How can a small protein grip a surface that is part grease and part charge? This site, mostly helical, mixes aromatic and aliphatic side chains with glutamates and an asparagine. A binder has to cover the former while giving the latter partners to replace the water it pushes aside.

The target is a RelE/ParE family toxin from a Flavobacterium type II toxin-antitoxin system: MIYKIEWTFRAEISFFEEAQFILQKWNIYEVNKFESLVENELKRLSIHPMIGNFKVDNIYSLSISEQTTLFYKINKDLSLIELLLFWNNLRNPDDLIKLL

The starting binder is a 120-residue nanobody: QVQLQESGGGSVQAGGSLRLSCVASGSTDSIYRVDWYRQAPGKQRELVAGIRRFGFILYGDFVKGRFTISRDNAKNTVYLQMDSLKPEDTAVYYCAASKGLSLDSDDGYWGHGTQVTVSS

A model of the two together, with the target as the first chain:
């Protein structure tokens, strides 16, 4: 069964913020690699929604890279994955609690 | 089902300018990214510039402010304004688009290319 991927507004903004961080720190080629990596991981997730680490209330985390963690929610009844946040692992973890 | 047609290539002297156009047709409403690539003979294709959904713009380091990417949504057209052209900018320039996050997926589309030649 393949789950549908839906992006929340916060997931879109945080993805853009991660891309901007990568562009400022490195270059356009590293942004392109990040986009490919996320795309591949979302395809894997759509087939295997339970590959992440369970947190609470059907919220899971999946390490995209050493730098980026994806938080997402599973709705099994709708075969739906809702992307919640692309988190920069270098940020203060106290900020993470406020965004979830 | 996206078709891309490049235009605006040609020959110019060093220091000159060209404006490339990429017109998209077909199922264009879900395009996430449009990029310009270039390939000189004997070299690998390299990413010149890109524009993402919401207008997020990226340039390759070699551009150094000389090129500007822009989009006209009413015409489904992405432009590459190339100023201060150098002989090393000589290449075939390709427009590429994707409905997904990457061009490597089945949702990636490529134009046929337009030649840019810059003389000393």
């Amino acid at each position: 069964m393949i789950y549908k991927i839906e992006w929340t507004f916060r997931a879109e903004i945080s993805f853009f913020e991660e891309a901007q961080f990568i562009l400022q720190k490195w270059n356009i080629y590293e942004v392109n690699k990040f986009e490919s990596l996320v795309e591949n991981e979302l395809k894997r997730l759509s087939i295997h929604p339970m590959i992440g680490n369970f947190k609470v209330d059907n919220i899971y985390s999946l390490s995209i890279s050493e730098q980026t963690t994806l938080f997402y929610k599973i709705n099994k009844d709708l075969s739906l994955i809702e992307l919640l946040l692309f988190w920069n692992n270098l940020r203060n973890p106290d900020d993470l609690i406020k965004l979830l | 089902q996206v078709q891309l047609q490049e235009s605006g290539g040609g020959s110019v002297q060093a220091g000159g300018s060209l404006r490339l156009s990429c017109v998209a047709s077909g199922s264009t409403d879900s395009i996430y990214r449009v990029d310009w690539y270039r390939q000189a003979p004997g070299k690998q294709r390299e990413l010149v510039a890109g524009i993402r959904r919401f207008g997020f713009i990226l340039y390759g380091d070699f551009v150094k402010g000389r090129f500007t990417i822009s989009r006209d949504n009413a015409k489904n057209t992405v432009y590459l304004q190339m100023d201060s052209l150098k002989p090393e900018d000589t290449a075939v320039y390709y427009c590429a688009a994707s409905k997904g996050l990457s061009l490597d997926s089945d949702d990636g589309y490529w134009g046929h290319g337009t030649q840019v030649t810059v003389s000393s």

Residues are numbered sequentially along each chain, not by an antibody scheme. All structures and binding effects here are computed, not measured in a laboratory. Each variant is compared with the template, the best design so far, and substitutions always refer to the binder.

Does R33K/D106E tighten or loosen the modelled complex? In CDR1, Arg33 hydrogen-bonds to the target's Asn32 and forms a salt bridge with its Glu35. Asp106 in CDR3 has no lasting contact.

Result: The modelled complex tightens, and this becomes the template. Lys33 keeps only the salt bridge, but the binder's Tyr37 and Arg52 now bond to Asn32, and its Tyr32 leans on Glu35. The smaller lysine may make room for its neighbours, although Glu106, still out of contact, could also contribute.

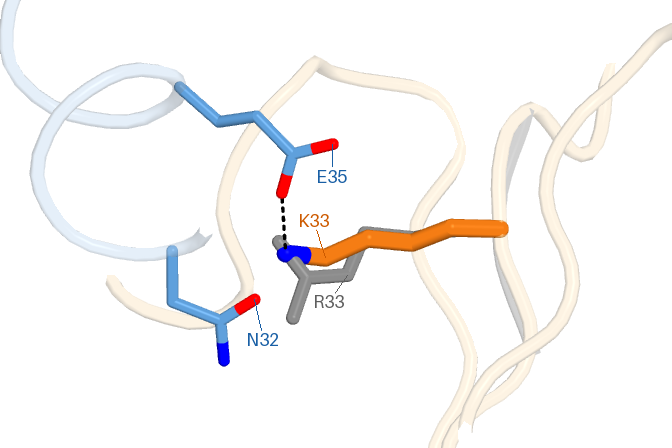
R33K beside the target's Asn32 and Glu35, with the old side chain gray, the new one orange and target residues blue. Throughout, dashed lines are the polar contacts of just the one model drawn; the discussion ignores those that don't recur across predictions.

What would you expect from K33R/L58A? Lys33 pairs with the target's Glu35, while Leu58 in CDR2 rests against its Leu23, Ile28 and Val31.

Result: Weaker predicted binding. Arg33 regains Asn32 as the binder's Tyr37 loses it, and Ala58 falls short of Val31. The binder's Phe56 picks up Leu23 and Val31, apparently without compensating. Either substitution could be responsible.

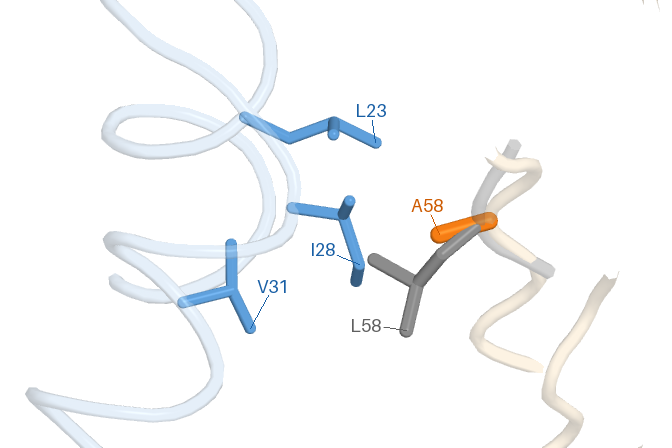
L58A with the target's Leu23, Ile28 and Val31.

Does Y59V improve on the template? Tyr59 in CDR2 only grazes the target's Ile28.

Result: Yes, predicted binding improves, and Val59 is carried forward. It also just grazes Ile28, and a backbone hydrogen bond between the binder's Leu47 and the target's Tyr29 disappears. The contacts do not explain the gain.

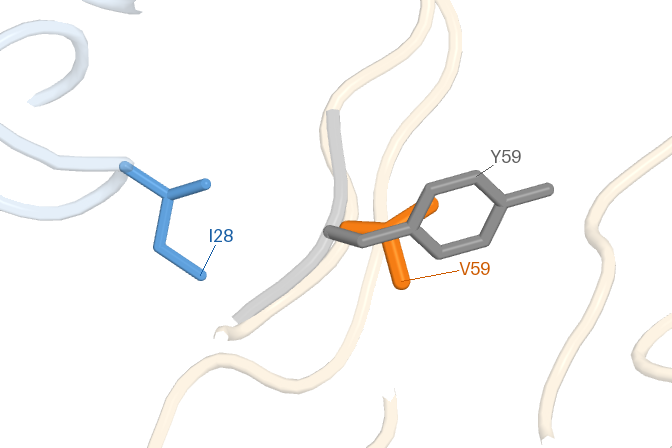
Y59V near the target's Ile28.

Which word describes the effect of D35H/F54Y? The binder's Asp35 in CDR1 brushes the target's Asn32, and Phe54 in CDR2 lies against the target's Glu12 and Phe16.

Result: Decline, and a large one in the prediction. The model finds no reliable way to place the binder. Histidine's bulk or tyrosine's hydroxyl may fit poorly, but their effects cannot be separated.

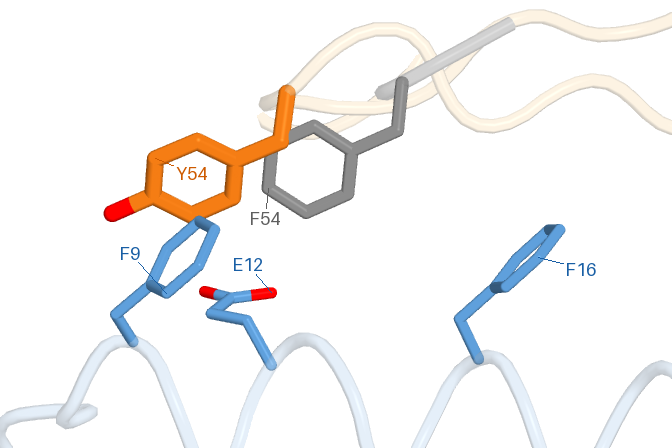
F54Y with the target's Phe9, Glu12 and Phe16.

Would F54L make a better template? It replaces the same ring, which touches the target's Glu12 and Phe16.

Result: No, it is a predicted setback. Leu54 keeps Glu12 but loses Phe16, suggesting that hydrophobicity alone cannot replace the reach and flat face of phenylalanine.

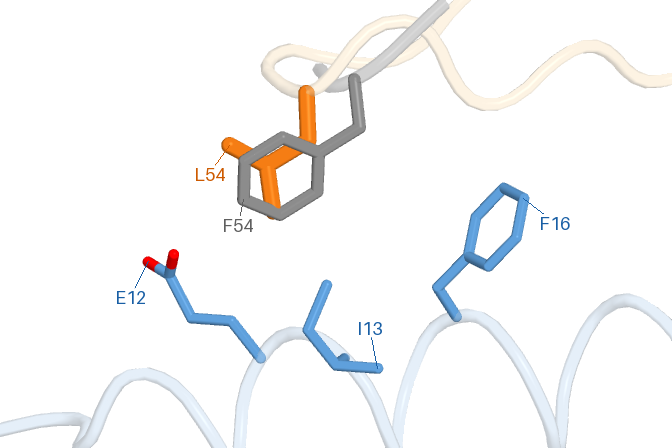
F54L with the target's Glu12, Ile13 and Phe16.

Does R52Y make the modelled complex tighter or looser? Arg52 in CDR2 lies along the target's Phe16 and Glu35 and forms a salt bridge with the latter.

Result: Much looser, in the model. Tyr52 still touches Phe16 and hydrogen-bonds to Glu35, but the binder shifts and its Tyr32 loses both residues. A neutral, rigid ring seems a poor substitute for a flexible positive side chain here.

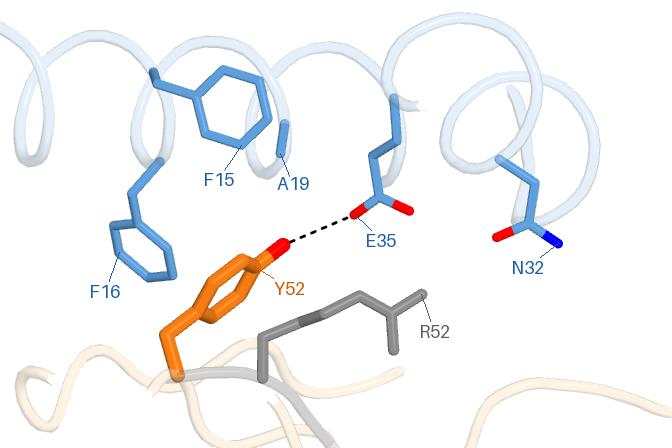
R52Y among target residues including Phe16, Asn32 and Glu35.

What should Y32F/L58S do to binding? The binder's Tyr32 contacts the target's Phe16 and Glu35, hydrogen-bonding to the glutamate. Leu58 covers the target's Leu23, Ile28 and Val31.

Result: It is predicted to weaken it greatly. Phe32 retains only Phe16, and Ser58 misses Val31. Losing the tyrosine hydroxyl and thinning the hydrophobic cover are both plausible costs.

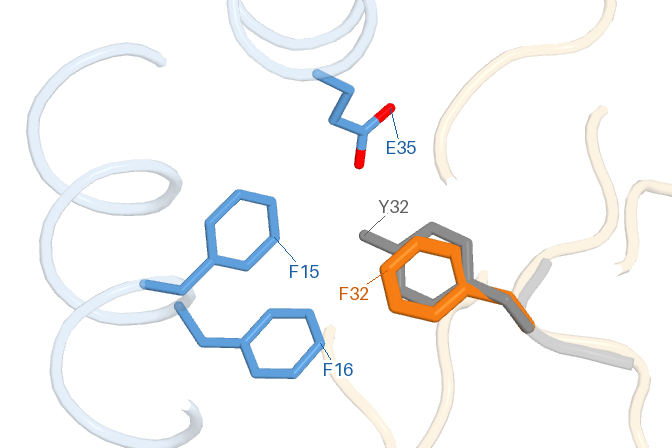
Y32F with the target's Phe15, Phe16 and Glu35.

Compared with the template, does R52H bind better? It replaces the arginine that spans the target's Phe16 and Glu35.

Result: No, predicted binding declines sharply. His52 hardly reaches Glu35, and the binder shifts, costing its Tyr32 the bond to Glu35 and bringing its Asp107 near the target's like-charged Glu39. Histidine is short and mostly neutral, so both replacements point to a need for length and positive charge.

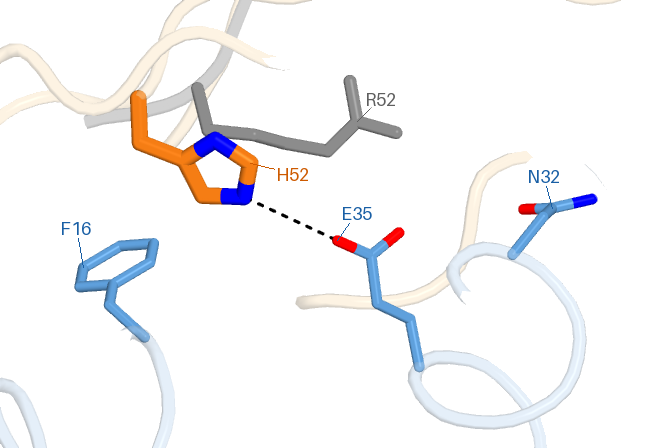
R52H with the target's Phe16, Asn32 and Glu35.

What is the effect of L58I? Leu58 sits on the target's Leu23, Ile28 and Val31.

Result: None to speak of, in the prediction. Ile58 touches the same residues, so this patch appears to accept either shape.

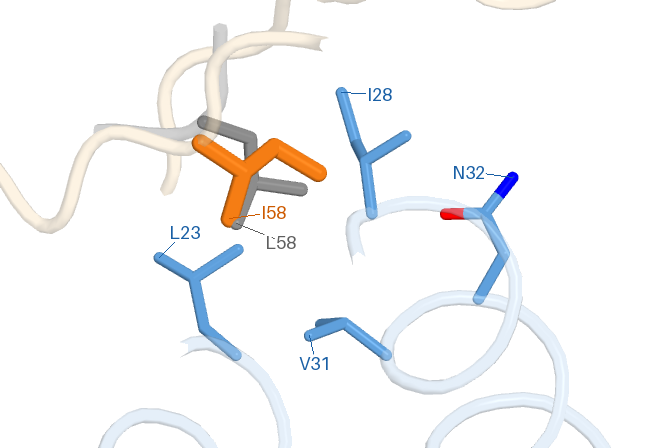
L58I with the target's Leu23, Ile28, Val31 and Asn32.

Would swapping the template for R53V/S102R be an improvement? Arg53 in CDR2 forms a salt bridge with the target's Glu12. Ser102 in CDR3 touches the target's Ser36 and bonds to its Glu39 through both backbone and side chain.

Result: No, a large predicted setback. Val53 trades the salt bridge for contact with Phe16. Arg102 gains a salt bridge to Glu39 and a hydrogen bond to the target's Asn40, but approaches its positive Lys43. The lost charge pair and the new repulsion may both matter.

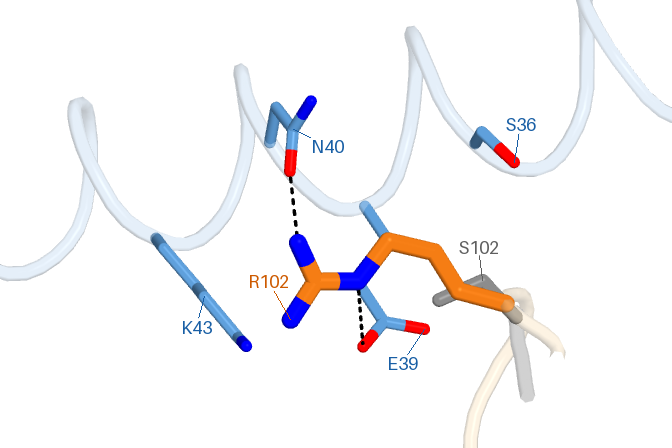
S102R with the target's Ser36, Glu39, Asn40 and Lys43.

Does L58T tighten or loosen the modelled complex? The leucine again starts against the target's Leu23, Ile28 and Val31.

Result: The modelled complex tightens, and Thr58 joins the template. It keeps the whole patch, while the binder's Asp35 gains a hydrogen bond to the target's Asn32 and Leu47 recovers its backbone bond to the target's Tyr29. Threonine may be large enough to reach Val31, unlike alanine or serine, yet compact enough to let the surfaces settle closer than leucine or isoleucine allows.

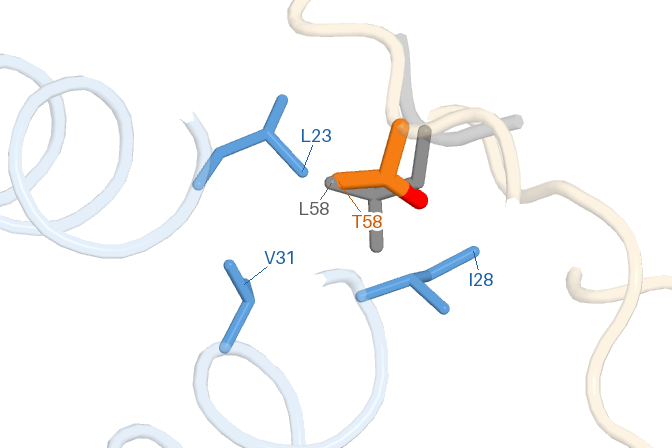
L58T with the target's Leu23, Ile28 and Val31.

What would you expect F56H to do? Phe56 in CDR2 nestles against the target's Phe16, Ala19 and Gln20.

Result: Predicted binding becomes far weaker. The binder adopts a different pose, with His56 against the target's Asn32. The original spot probably needs a larger, less polar ring.

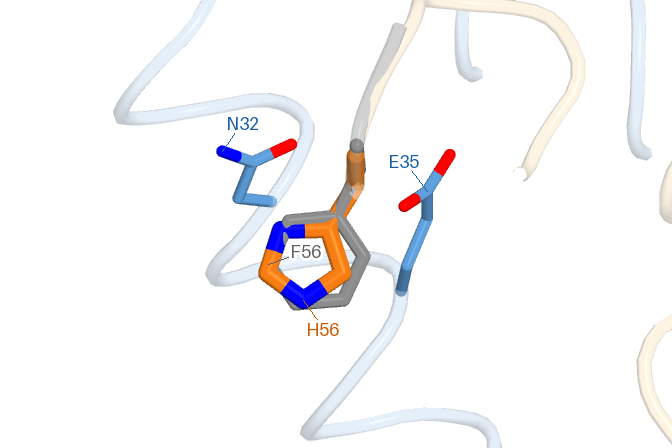
F56H with the target's Asn32 and Glu35, the old binder laid onto the new pose.

Does Y32T bind better than the template? The binder's Tyr32 touches the target's Phe16 and hydrogen-bonds to its Glu35.

Result: No, predicted binding drops steeply. Thr32 holds no steady contact. Its hydroxyl is presumably of little use without the ring that carries it to the glutamate.

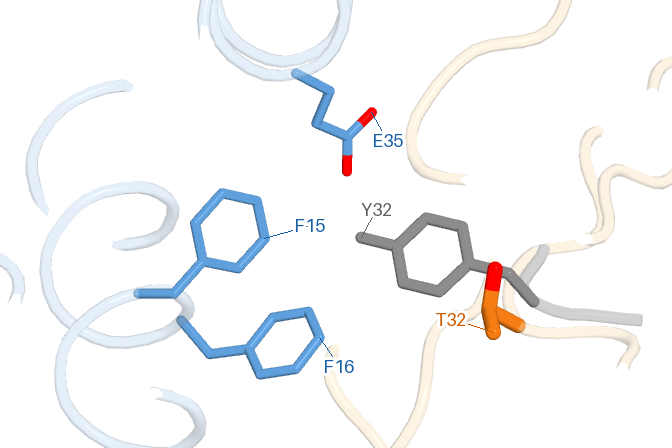
Y32T with the target's Phe15, Phe16 and Glu35.

What verdict fits the effect of I57K? Ile57 in CDR2 just skims the target's Leu23.

Result: Negligible, according to the model. Lys57 skims it too, and its charge can probably stay in water.

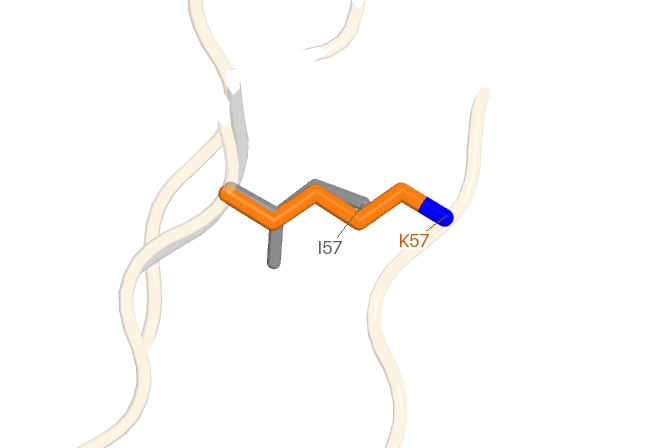
I57K, with no target residue close enough to draw.

Would D104E be a step up? Asp104 in CDR3 makes glancing contact with the target's Ser36.

Result: No, the predicted move is sideways. Glu104 is just as peripheral, and the binder's Ser102 loses its backbone bond to the target's Glu39 at no evident cost.

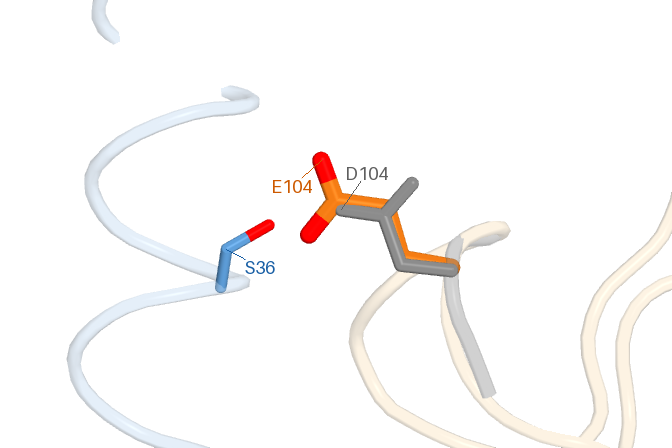
D104E near the target's Ser36.

Does D29S/I57K tighten or loosen the modelled complex? Asp29 in CDR1 has no stable contact, and Ile57 brushes the target's Leu23.

Result: Neither; the modelled binding is about the same. Ser29 stays out of contact and Lys57 stays marginal, so the charge changes probably fall too far away to matter.

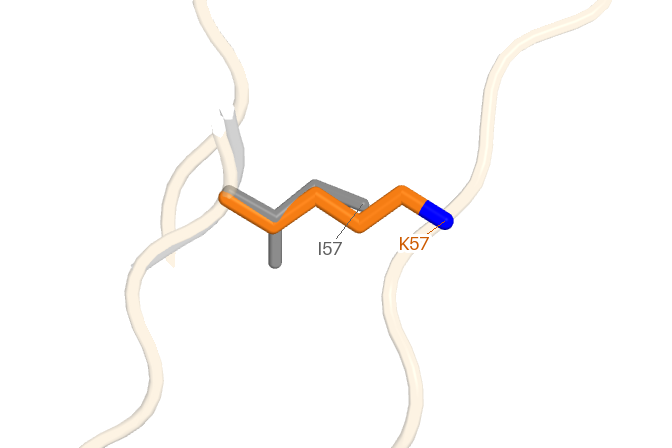
I57K from the D29S/I57K variant, with no target residue near enough to show.

What, if anything, should S30N do? Ser30 in CDR1 makes no sustained contact with the target.

Result: Essentially nothing, the model predicts. Asn30 finds no partner either, and the template stays.

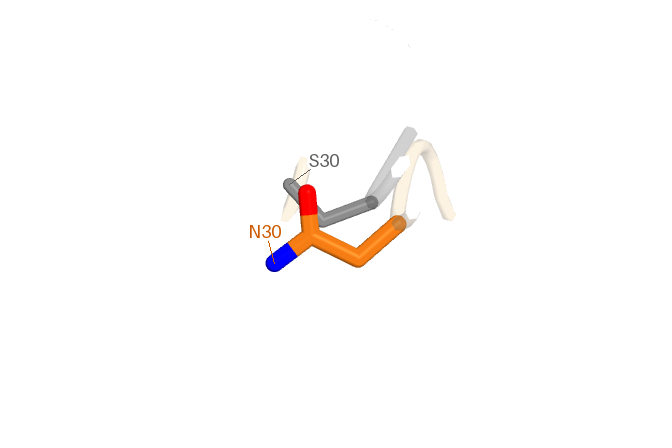
S30N, with no target residue within drawing range.

Does G100N/S102R improve on the template? Gly100 in CDR3 grazes the target's Glu39, while Ser102 hydrogen-bonds to it and touches the target's Ser36.

Result: No, predicted binding declines. Asn100 presses against Glu39. Arg102 touches Ser36 and Glu39 and bonds to the target's Asn40, but loses serine's hydrogen bonds to Glu39 and again nears the target's Lys43. That repulsion is a suspect, though S102R is never tested alone.

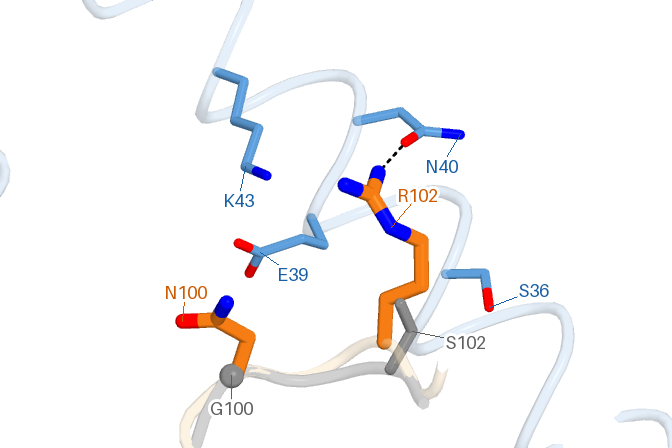
G100N/S102R with the target's Ser36, Glu39, Asn40 and Lys43.

How would you sum up V59I? Val59 lightly touches the target's Ile28.

Result: Neutral, in the prediction. Ile59 also brushes the target's Leu23, apparently too faintly to help.

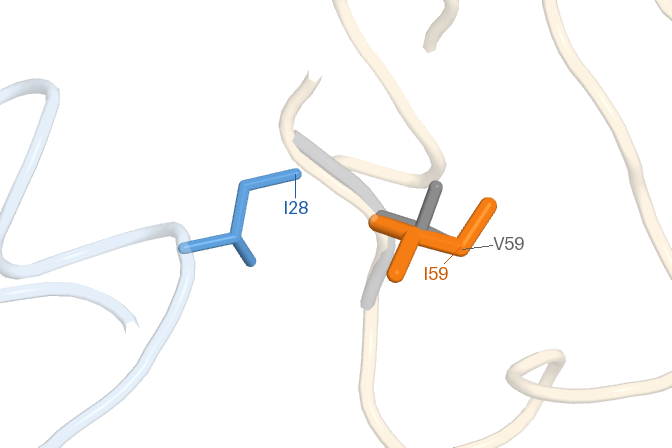
V59I near the target's Ile28.

The best design is therefore the template carrying R33K/L58T/Y59V/D106E. It has a confidently modelled interface and is predicted to bind far better than the start.

Its sequence is: QVQLQESGGGSVQAGGSLRLSCVASGSTDSIYKVDWYRQAPGKQRELVAGIRRFGFITVGDFVKGRFTISRDNAKNTVYLQMDSLKPEDTAVYYCAASKGLSLDSEDGYWGHGTQVTVSS

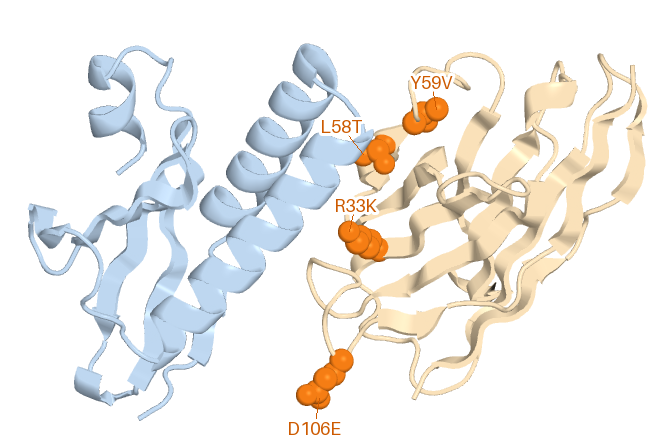
The final complex, with the target pale blue, the binder pale orange and side chains that differ from the start as orange spheres.

So what does this target want? Around its Glu35, the predictions favor a long positive side chain at binder position 52 and tyrosine at 32, with Lys33 adding another salt bridge. Around its Phe16, they favor phenylalanines at 54 and 56. Over its Leu23, Ile28 and Val31, they favor a compact threonine at 58, with valine or isoleucine next door at 59.

The final model also pairs the binder's Arg53 with the target's Glu12, Asp35 with its Asn32, and the small, polar Ser102 with its Glu39. Two binder leucines, never varied, supply further hydrophobic contact: Leu47 against the target's Ile28 and Tyr29, and Leu101 against its Phe15 and Val38.

The predictions argue against neutral rings at 52 and smaller side chains at 32, 54 or 56. Less firmly, since these came in pairs, they discourage alanine or serine at 58 and a positive charge near the target's Lys43. Binder positions 29, 30, 57 and 104 tolerate the substitutions tried but show no predicted gain.